Nanobody substitutions against a Microvirga DUF695 protein

The nanobody covers one face of a beta sheet, and the loops beside it, on a DUF695 domain-containing protein from Microvirga. This surface mixes exposed aromatic rings with acidic and basic side chains. All structures and binding effects here are computed predictions, and experiments might show something different.

Target sequence: MNWLSRIIGKQPASGGNYILPQQALFIRLDSHSLPAAIYEEYTLSGLESQLEVALGALGEIDGHARGAEDTIIYLYGRDAEAMYRAVERILKTHPLAQDASVTIRKGPPGTARYEIYTLN

Starting nanobody: EVQLVESGGGVVQPGGSLRLSCAASGFTIGDYEMYWYRQAAGIERELIASIRRGGKTYYVDSVKGRFTISRDNSENTMYLQMNSLRAEDTGLYYCATELVRPLYIEDVWGQGTLVTVSS

The two are predicted to dock like this:
């Protein structure tokens, strides 16, 4: 009764019985200023596949948003620090994640603490 | 410029229904997780519902089954359908989002719309 008991009895983000993960990991990629060869050789979908494998049951990727100069990948789970630890090596070594930044949200939006790290 | 504007609040009897709207400008509502909060007198704002980019929804236990969050991307508007309203649902209702910026998170809040449930 260890894993289920923790999940059922310890979901107190705003004082009720919540069943959804409320932590998030936002990965901001430079989609504009890296050498052109990197964008020609590596794809966002390839990076996301590696992230999904590394993430496993810790969370899920909820897609990405493309902007003019950046792309943001959205990950959600119960433990954003654990999600970051799981994907950290990929982000620090993948050519598309040069100069990427990571935002860790350790709770629900609006009342959560955010930690922002620039990789590299 | 980024803005959220709530509407649809009012006075309703217990058991009644209301539909709140949250109109967004300056950003595309479908690109972000969107939230509804409420604030009753004398307590802090609480998150009551959210909708993710992919459409997954979240509700606190006290509103689950009675409230439905949705959005219409063609109108850049989010909604909260509130059914089976109770006196404890009385409060100021806000919509909100988080915009991810290079070095910070920009929290965007509406000014709120008042819901009063009274017999």
């Amino acid at each position: 009764m260890n894993w289920l008991s923790r999940i059922i009895g310890k979901q107190p983000a705003s004082g009720g019985n919540y069943i959804l993960p409320q932590q998030a990991l936002f990965i901001r990629l430079d989609s504009h200023s890296l050498p052109a060869a990197i964008y020609e050789e590596y794809t966002l979908s390839g990076l996301e596949s590696q992230l999904e494998v590394a993430l496993g049951a810790l969370g899920e990727i909820d897609g990405h948003a493309r902007g003019a100069e950046d792309t943001i990948i959205y990950l959600y789970g119960r433990d954003a620090e654990a999600m970051y630890r799981a994907v950290e090596r990929i982000l620090k070594t993948h050519p598309l994640a040069q100069d990427a930044s990571v935002t860790i949200r350790k709770g629900p939006p609006g009342t959560a603490r955010y930690e922002i790290y620039t990789l590299n | 410029e980024v803005q959220l504007v709530e509407s649809g609040g009012g006075v309703v009897q217990p058991g009644g229904s209301l539909r709140l709207s949250c109109a967004a400008s300056g950003f595309t509502i479908g690109d972000y997780e969107m939230y509804w909060y409420r604030q009753a007198a004398g307590i802090e704002r609480e998150l009551i519902a959210s909708i993710r980019r992919g459409g997954k929804t979240y509700y606190v236990d006290s509103v689950k089954g009675r409230f439905t969050i949705s959005r219409d991307n063609s109108e850049n508007t989010m909604y909260l359908q509130m059914n089976s309203l109770r006196a404890e649902d009385t409060g100021l209702y806000y919509c909100a989002t988080e915009l991810v910026r290079p070095l910070y998170i920009e929290d965007v809040w509406g000014q709120g719309t008042l819901v009063t449930v009274s017999s």

Numbering is sequential along each chain and follows no antibody scheme. Each variant is built on the template, meaning the best design so far.

R52M, Y58V and R101H leave the nanobody a weaker predicted binder. In CDR2, Arg52 forms a salt bridge with target Glu60, hydrogen bonds to the Pro21 backbone and rests on Asp62 and Tyr76. Uncharged methionine keeps only the Tyr76 contact. The binder's smaller Val58 gives up packing on target Tyr18 and Leu20, its His101 makes no lasting contact, and the pose shifts.

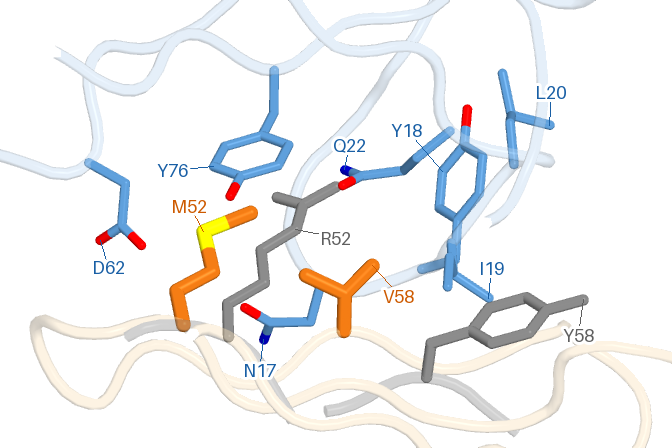
R52M and Y58V near target Tyr18, Leu20 and Tyr76, with old side chains gray, new ones orange and target residues blue. Each close-up shows one of several predicted models, with close polar atoms joined by dashes; only those that persist from model to model count as bonds in the text.

V100Y with I105H makes predicted binding weaker. In CDR3, Val100 sits on target Phe26 and Ile72, while Ile105 covers target Phe26, Thr103 and Tyr114. Larger, more polar rings may fit this hydrophobic patch poorly, but the variant has no reliable pose to inspect.

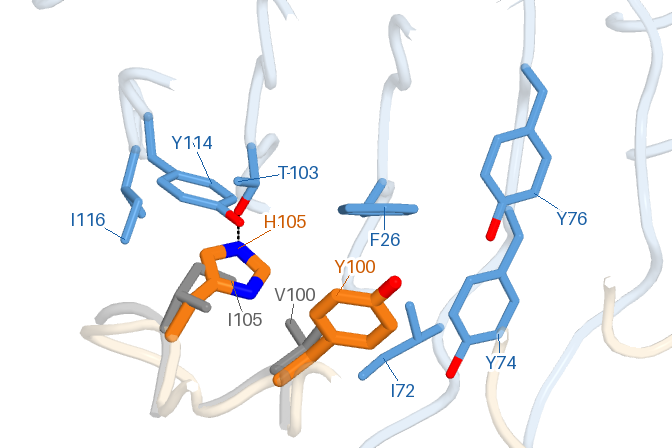
V100Y and I105H near target Phe26, Ile72 and Tyr114.

Compared with the template, T57I, I105V and D107E produce tighter predicted binding. The pose shifts, and CDR2 position 57, which only grazed target Leu20, now forms a backbone-to-backbone hydrogen bond with target Tyr18. Binder Glu107 hydrogen bonds to target Tyr114, and binder Trp109 meets target Gly110, although the shorter Val105 retains only Tyr114. All three substitutions enter the template.

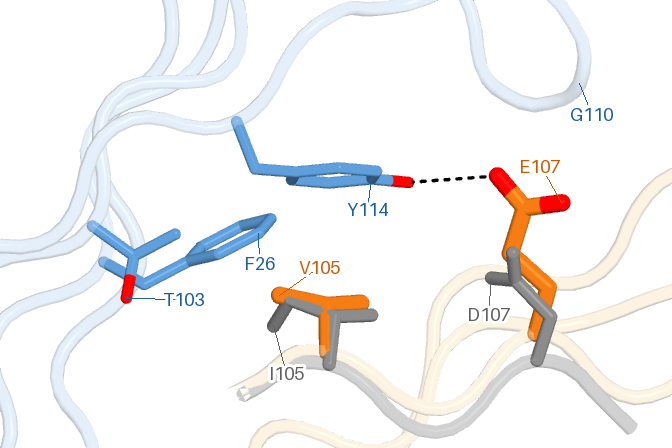
I105V and D107E near target Phe26, Thr103 and Tyr114.

The V105I and E107D variant, modelled with the target, is seemingly a stronger binder. Isoleucine's extra carbon reaches target Thr103 again, while the shorter aspartate loses the bond to target Tyr114. Binder Asp31 and Leu47 gain contacts with target Tyr74 and Pro109, respectively, though binder Arg52 loses its salt bridge and approaches the target's like-charged Arg105. This becomes the template, differing from the start only by T57I.

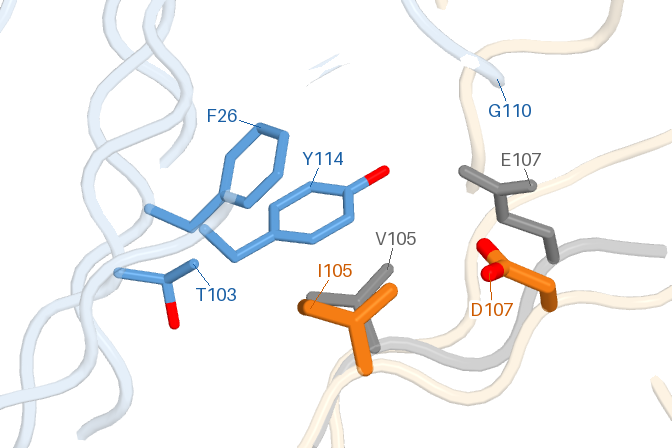
V105I and E107D near target Thr103 and Tyr114.

E33A, L103G and I105V are predicted to leave a weaker binder. Glu33 in CDR1 pairs with target Arg105 and hydrogen bonds to Tyr76, neither of which alanine can do. Binder Leu103 has little contact to lose, but Val105 drops target Thr103 and the pose moves. The missing charge pair plausibly contributes.

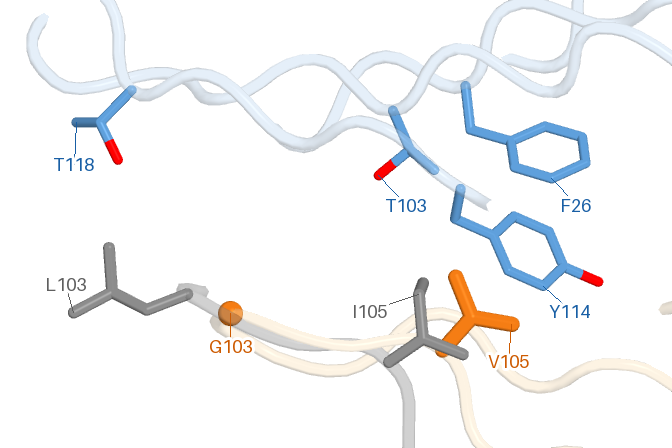
I105V and L103G near target Thr103, Tyr114 and Thr118.

R52Y with D107E makes computed binding much weaker. The tyrosine still lies against target Asp62 and Tyr76 but loses Leu20 and the Pro21 backbone bond, perhaps because a rigid ring cannot copy arginine's flexible reach. Binder Glu107 regains its bond to target Tyr114 without rescuing the variant.

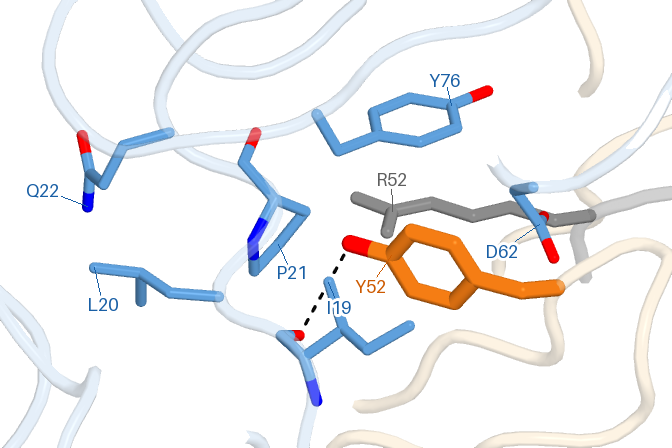
R52Y near target Pro21, Asp62 and Tyr76.

Against the template, Y35V, R52Y and E98V produce far looser predicted binding. Glu98 in CDR3 forms a salt bridge with target Arg105 and hydrogen bonds to Tyr114 and the Gly110 backbone, whereas valine offers only packing. In a shifted pose, binder Val35 also loses target Gly110, and binder Tyr52 keeps only target Tyr76.

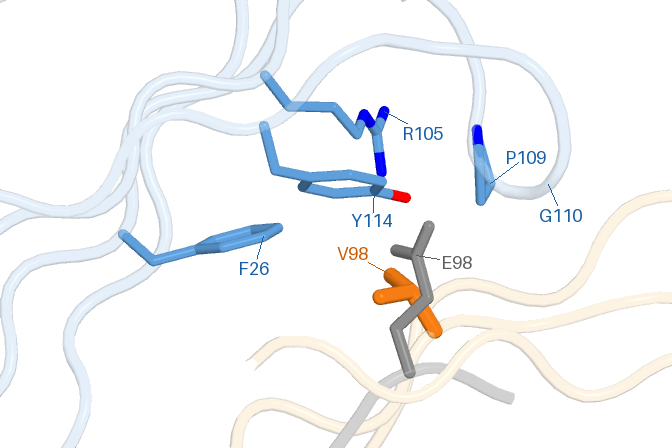
E98V near target Arg105, Gly110 and Tyr114.

Modelled in the complex, the E98V, Y104G and I105V variant appears much weaker. The pose moves, and binder Val98 and Val105 each contact only target Tyr114. Binder position 104 merely brushes target Ile116 either way, so the lost carboxylate looks a likelier cause than the lost ring.

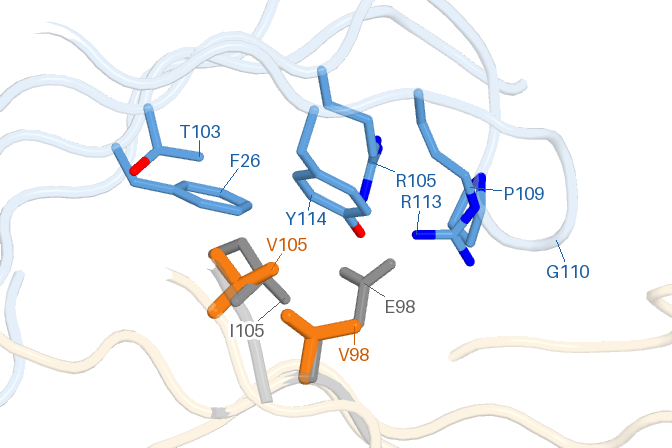
E98V and I105V near target Thr103, Arg105 and Tyr114.

Y35W, E98R and V100W leave a far weaker predicted binder. No dependable pose emerges. Arginine would put a positive charge near target Arg105, and the tryptophans could crowd target Pro109 and Phe26, but both explanations are inferences.

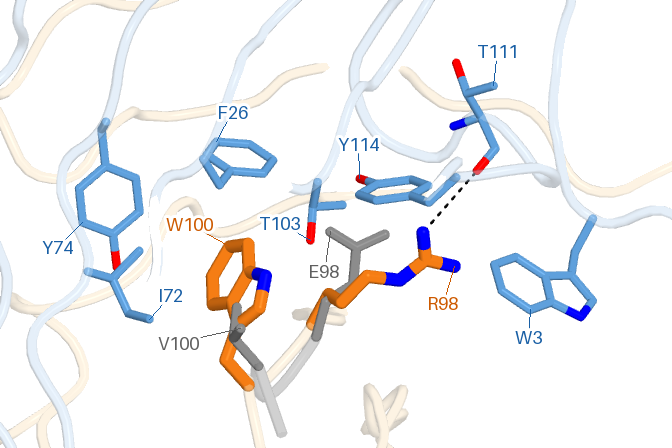
E98R and V100W near target Phe26, Ile72 and Tyr114.

Y32N, Y104H and I105V make modelled binding weaker. Both binder tyrosines are peripheral, Tyr32 skimming target Tyr74 and Tyr104 skimming target Ile116. Asparagine loses that touch and histidine keeps it. More visibly, the valine loses target Thr103, and binder Gly54 loses its backbone bond to target Asp62.

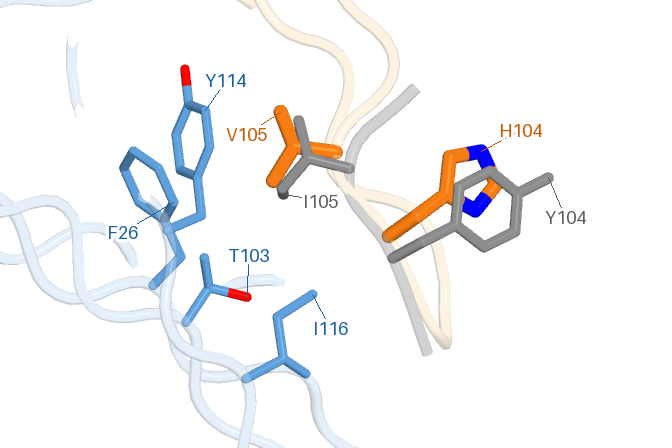
I105V and Y104H near target Thr103, Tyr114 and Ile116.

Relative to the template, G54N and L103G produce looser predicted binding. Asn54 in CDR2 adds packing and a hydrogen bond to target Asp62, while binder position 103 stays marginal and Leu47 leaves target Pro109. These contacts do not clearly explain the result. Removing one glycine and adding another may alter the loops' preferred shapes.

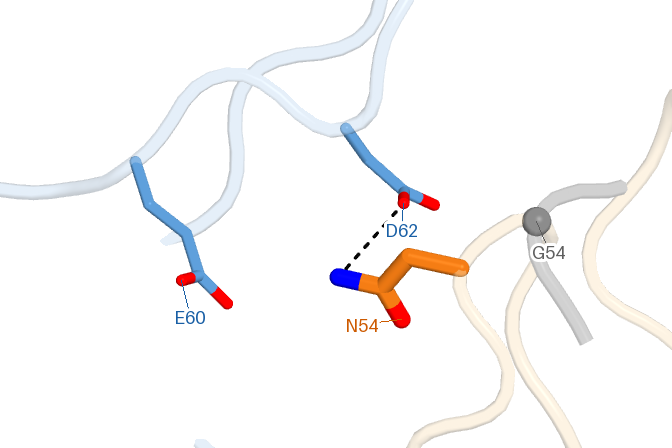
G54N near target Glu60 and Asp62.

The R52Y and I105V variant looks much weaker when modelled with the target. The tyrosine holds only target Tyr76, giving up Leu20, Pro21 and Asp62, and the valine loses target Thr103. Binder Asp31, Leu47 and Lys56 also shed contacts, suggesting a disturbance across the interface.

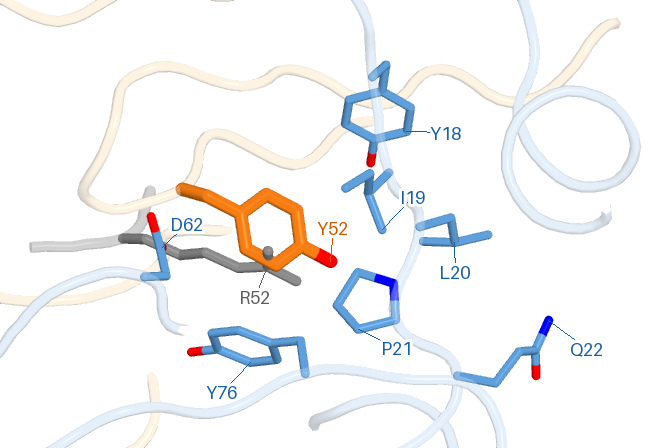
R52Y near target Leu20, Pro21 and Tyr76.

G54N and D107E are expected to leave a weaker binder. Locally both look useful: the asparagine engages target Asp62, and the glutamate reaches target Pro109, Gly110 and Tyr114. However, the pose shifts, with binder Asp31 leaving target Ala65 and Tyr74, and binder Leu47 leaving Pro109. The new contacts may come at the expense of the overall fit.

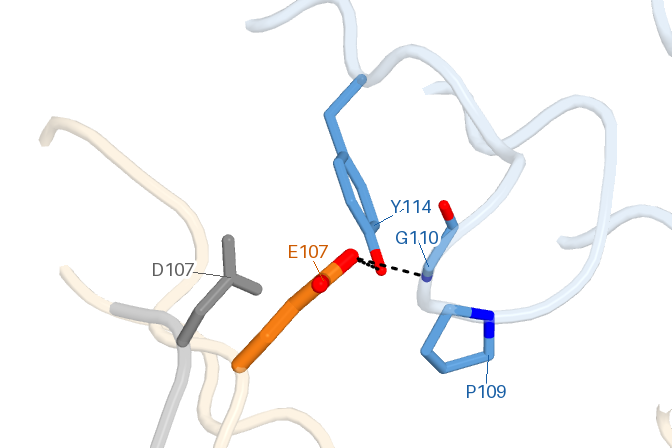
D107E near target Pro109, Gly110 and Tyr114.

R101L with D107E makes predicted binding much weaker. Binder position 101 loses a faint touch on target Arg28, and the glutamate bonds to target Tyr114. Binder Arg52 and Lys56 both come off target Leu20, but these changes hardly account for so large a drop.

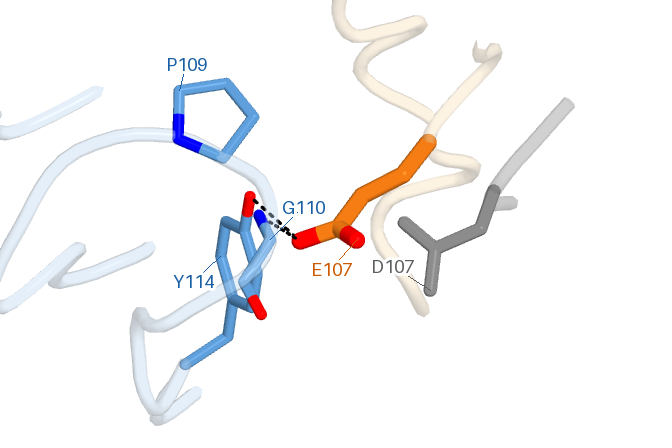
D107E beside target Gly110 and Tyr114.

Compared with the template, R52Y, E98V and R101L produce far looser computed binding. In a shifted pose, binder Tyr52 does bond to the target's Pro21 backbone, and the binder's Leu101 backbone bonds to target Arg28. Binder Val98, however, retains only packing on target Pro109. Keeping the Pro21 bond is apparently not enough.

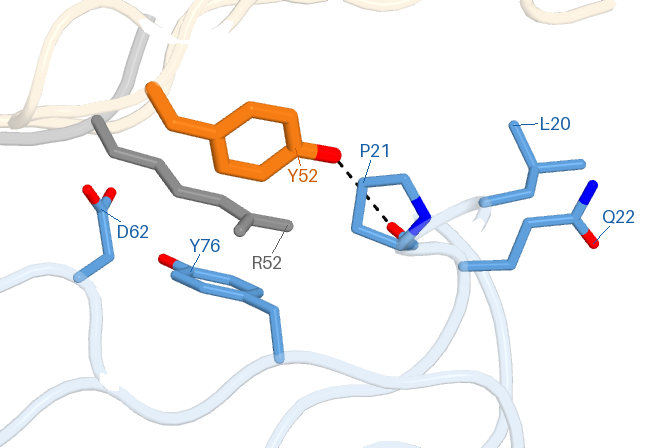
R52Y near target Pro21, Gln22 and Tyr76.

The modelled Y32H and E98V variant is seemingly a much weaker binder. The histidine makes no stable contact, and the pose moves. The valine still lies on target Pro109 and Tyr114, which suggests that nonpolar contact cannot replace glutamate's charge and hydrogen bonds.

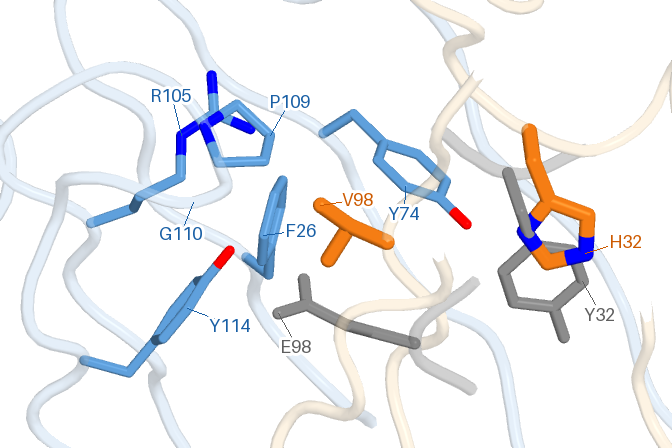
E98V and Y32H near target Tyr74, Arg105 and Tyr114.

E98V and I105V leave a far weaker predicted binder. Both valines touch only target Tyr114, and in the shifted pose binder Arg52 lets go of target Leu20 and Pro21. Since I105V also appears in milder losses, E98V is probably the larger problem.

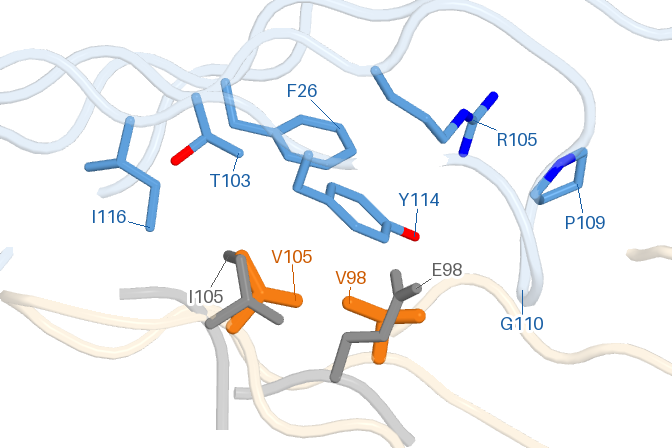
E98V and I105V near target Arg105, Pro109 and Tyr114.

E33Y, R101Y and P102Y make predicted binding much weaker. The nanobody cannot be placed with confidence. The substitutions remove an acidic partner of target Arg105 and a proline that rests on target Arg28, and the added rings may be too bulky.

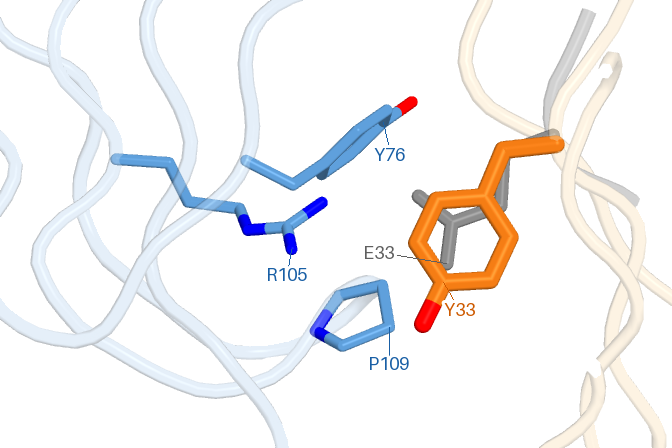
E33Y near target Tyr76, Arg105 and Pro109.

Against the template, R53K, V100L and I105T produce far looser predicted binding. Binder Arg53 lies on target His64 and Tyr74 and bonds to the His64 backbone, a role lysine may fill poorly without the flat guanidinium group. Leucine changes the shape presented to target Phe26, and threonine adds polarity near target Tyr114. With no trustworthy pose, these reasons remain tentative.

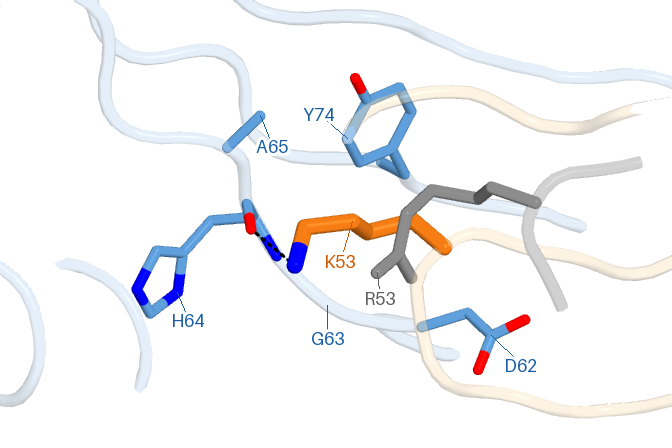
R53K near target His64 and Tyr74.

The best design overall is the starting nanobody with T57I: EVQLVESGGGVVQPGGSLRLSCAASGFTIGDYEMYWYRQAAGIERELIASIRRGGKIYYVDSVKGRFTISRDNSENTMYLQMNSLRAEDTGLYYCATELVRPLYIEDVWGQGTLVTVSS

It is predicted to bind far better than the start, with moderate confidence in the modelled interface. As the only difference, T57I earns the credit, but the contacts leave the reason unclear. The backbone bond to target Tyr18 seen on its introduction is not among the final model's main contacts.

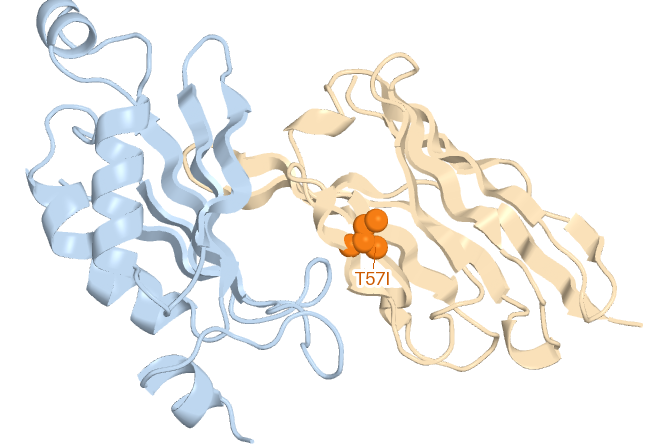
The final complex, with the target pale blue, the binder pale orange and the T57I side chain as orange spheres.

The predictions favor a binder with acidic Glu33 and Glu98 facing target Arg105, and with the long, hydrogen-bonding Arg52 and Arg53 lying over target Tyr76 and Tyr74. Binder Lys56 supplies a positive partner for target Glu60, and isoleucine is preferred to threonine next door at position 57. The binder's compact hydrophobic Val100 and Ile105 suit target Phe26, Ile72, Thr103 and Tyr114, while its Tyr35, Tyr37 and Leu47 cover the target's Pro109 loop.

The predictions most consistently disfavor variants that remove the acid at binder position 98 or put tyrosine at 52, and those that enlarge Val100 never give a reliable pose. Extra hydrogen bonds from binder Asn54 or Glu107 bring no dependable gain. These substitutions all come in combinations, so their individual costs remain inferred.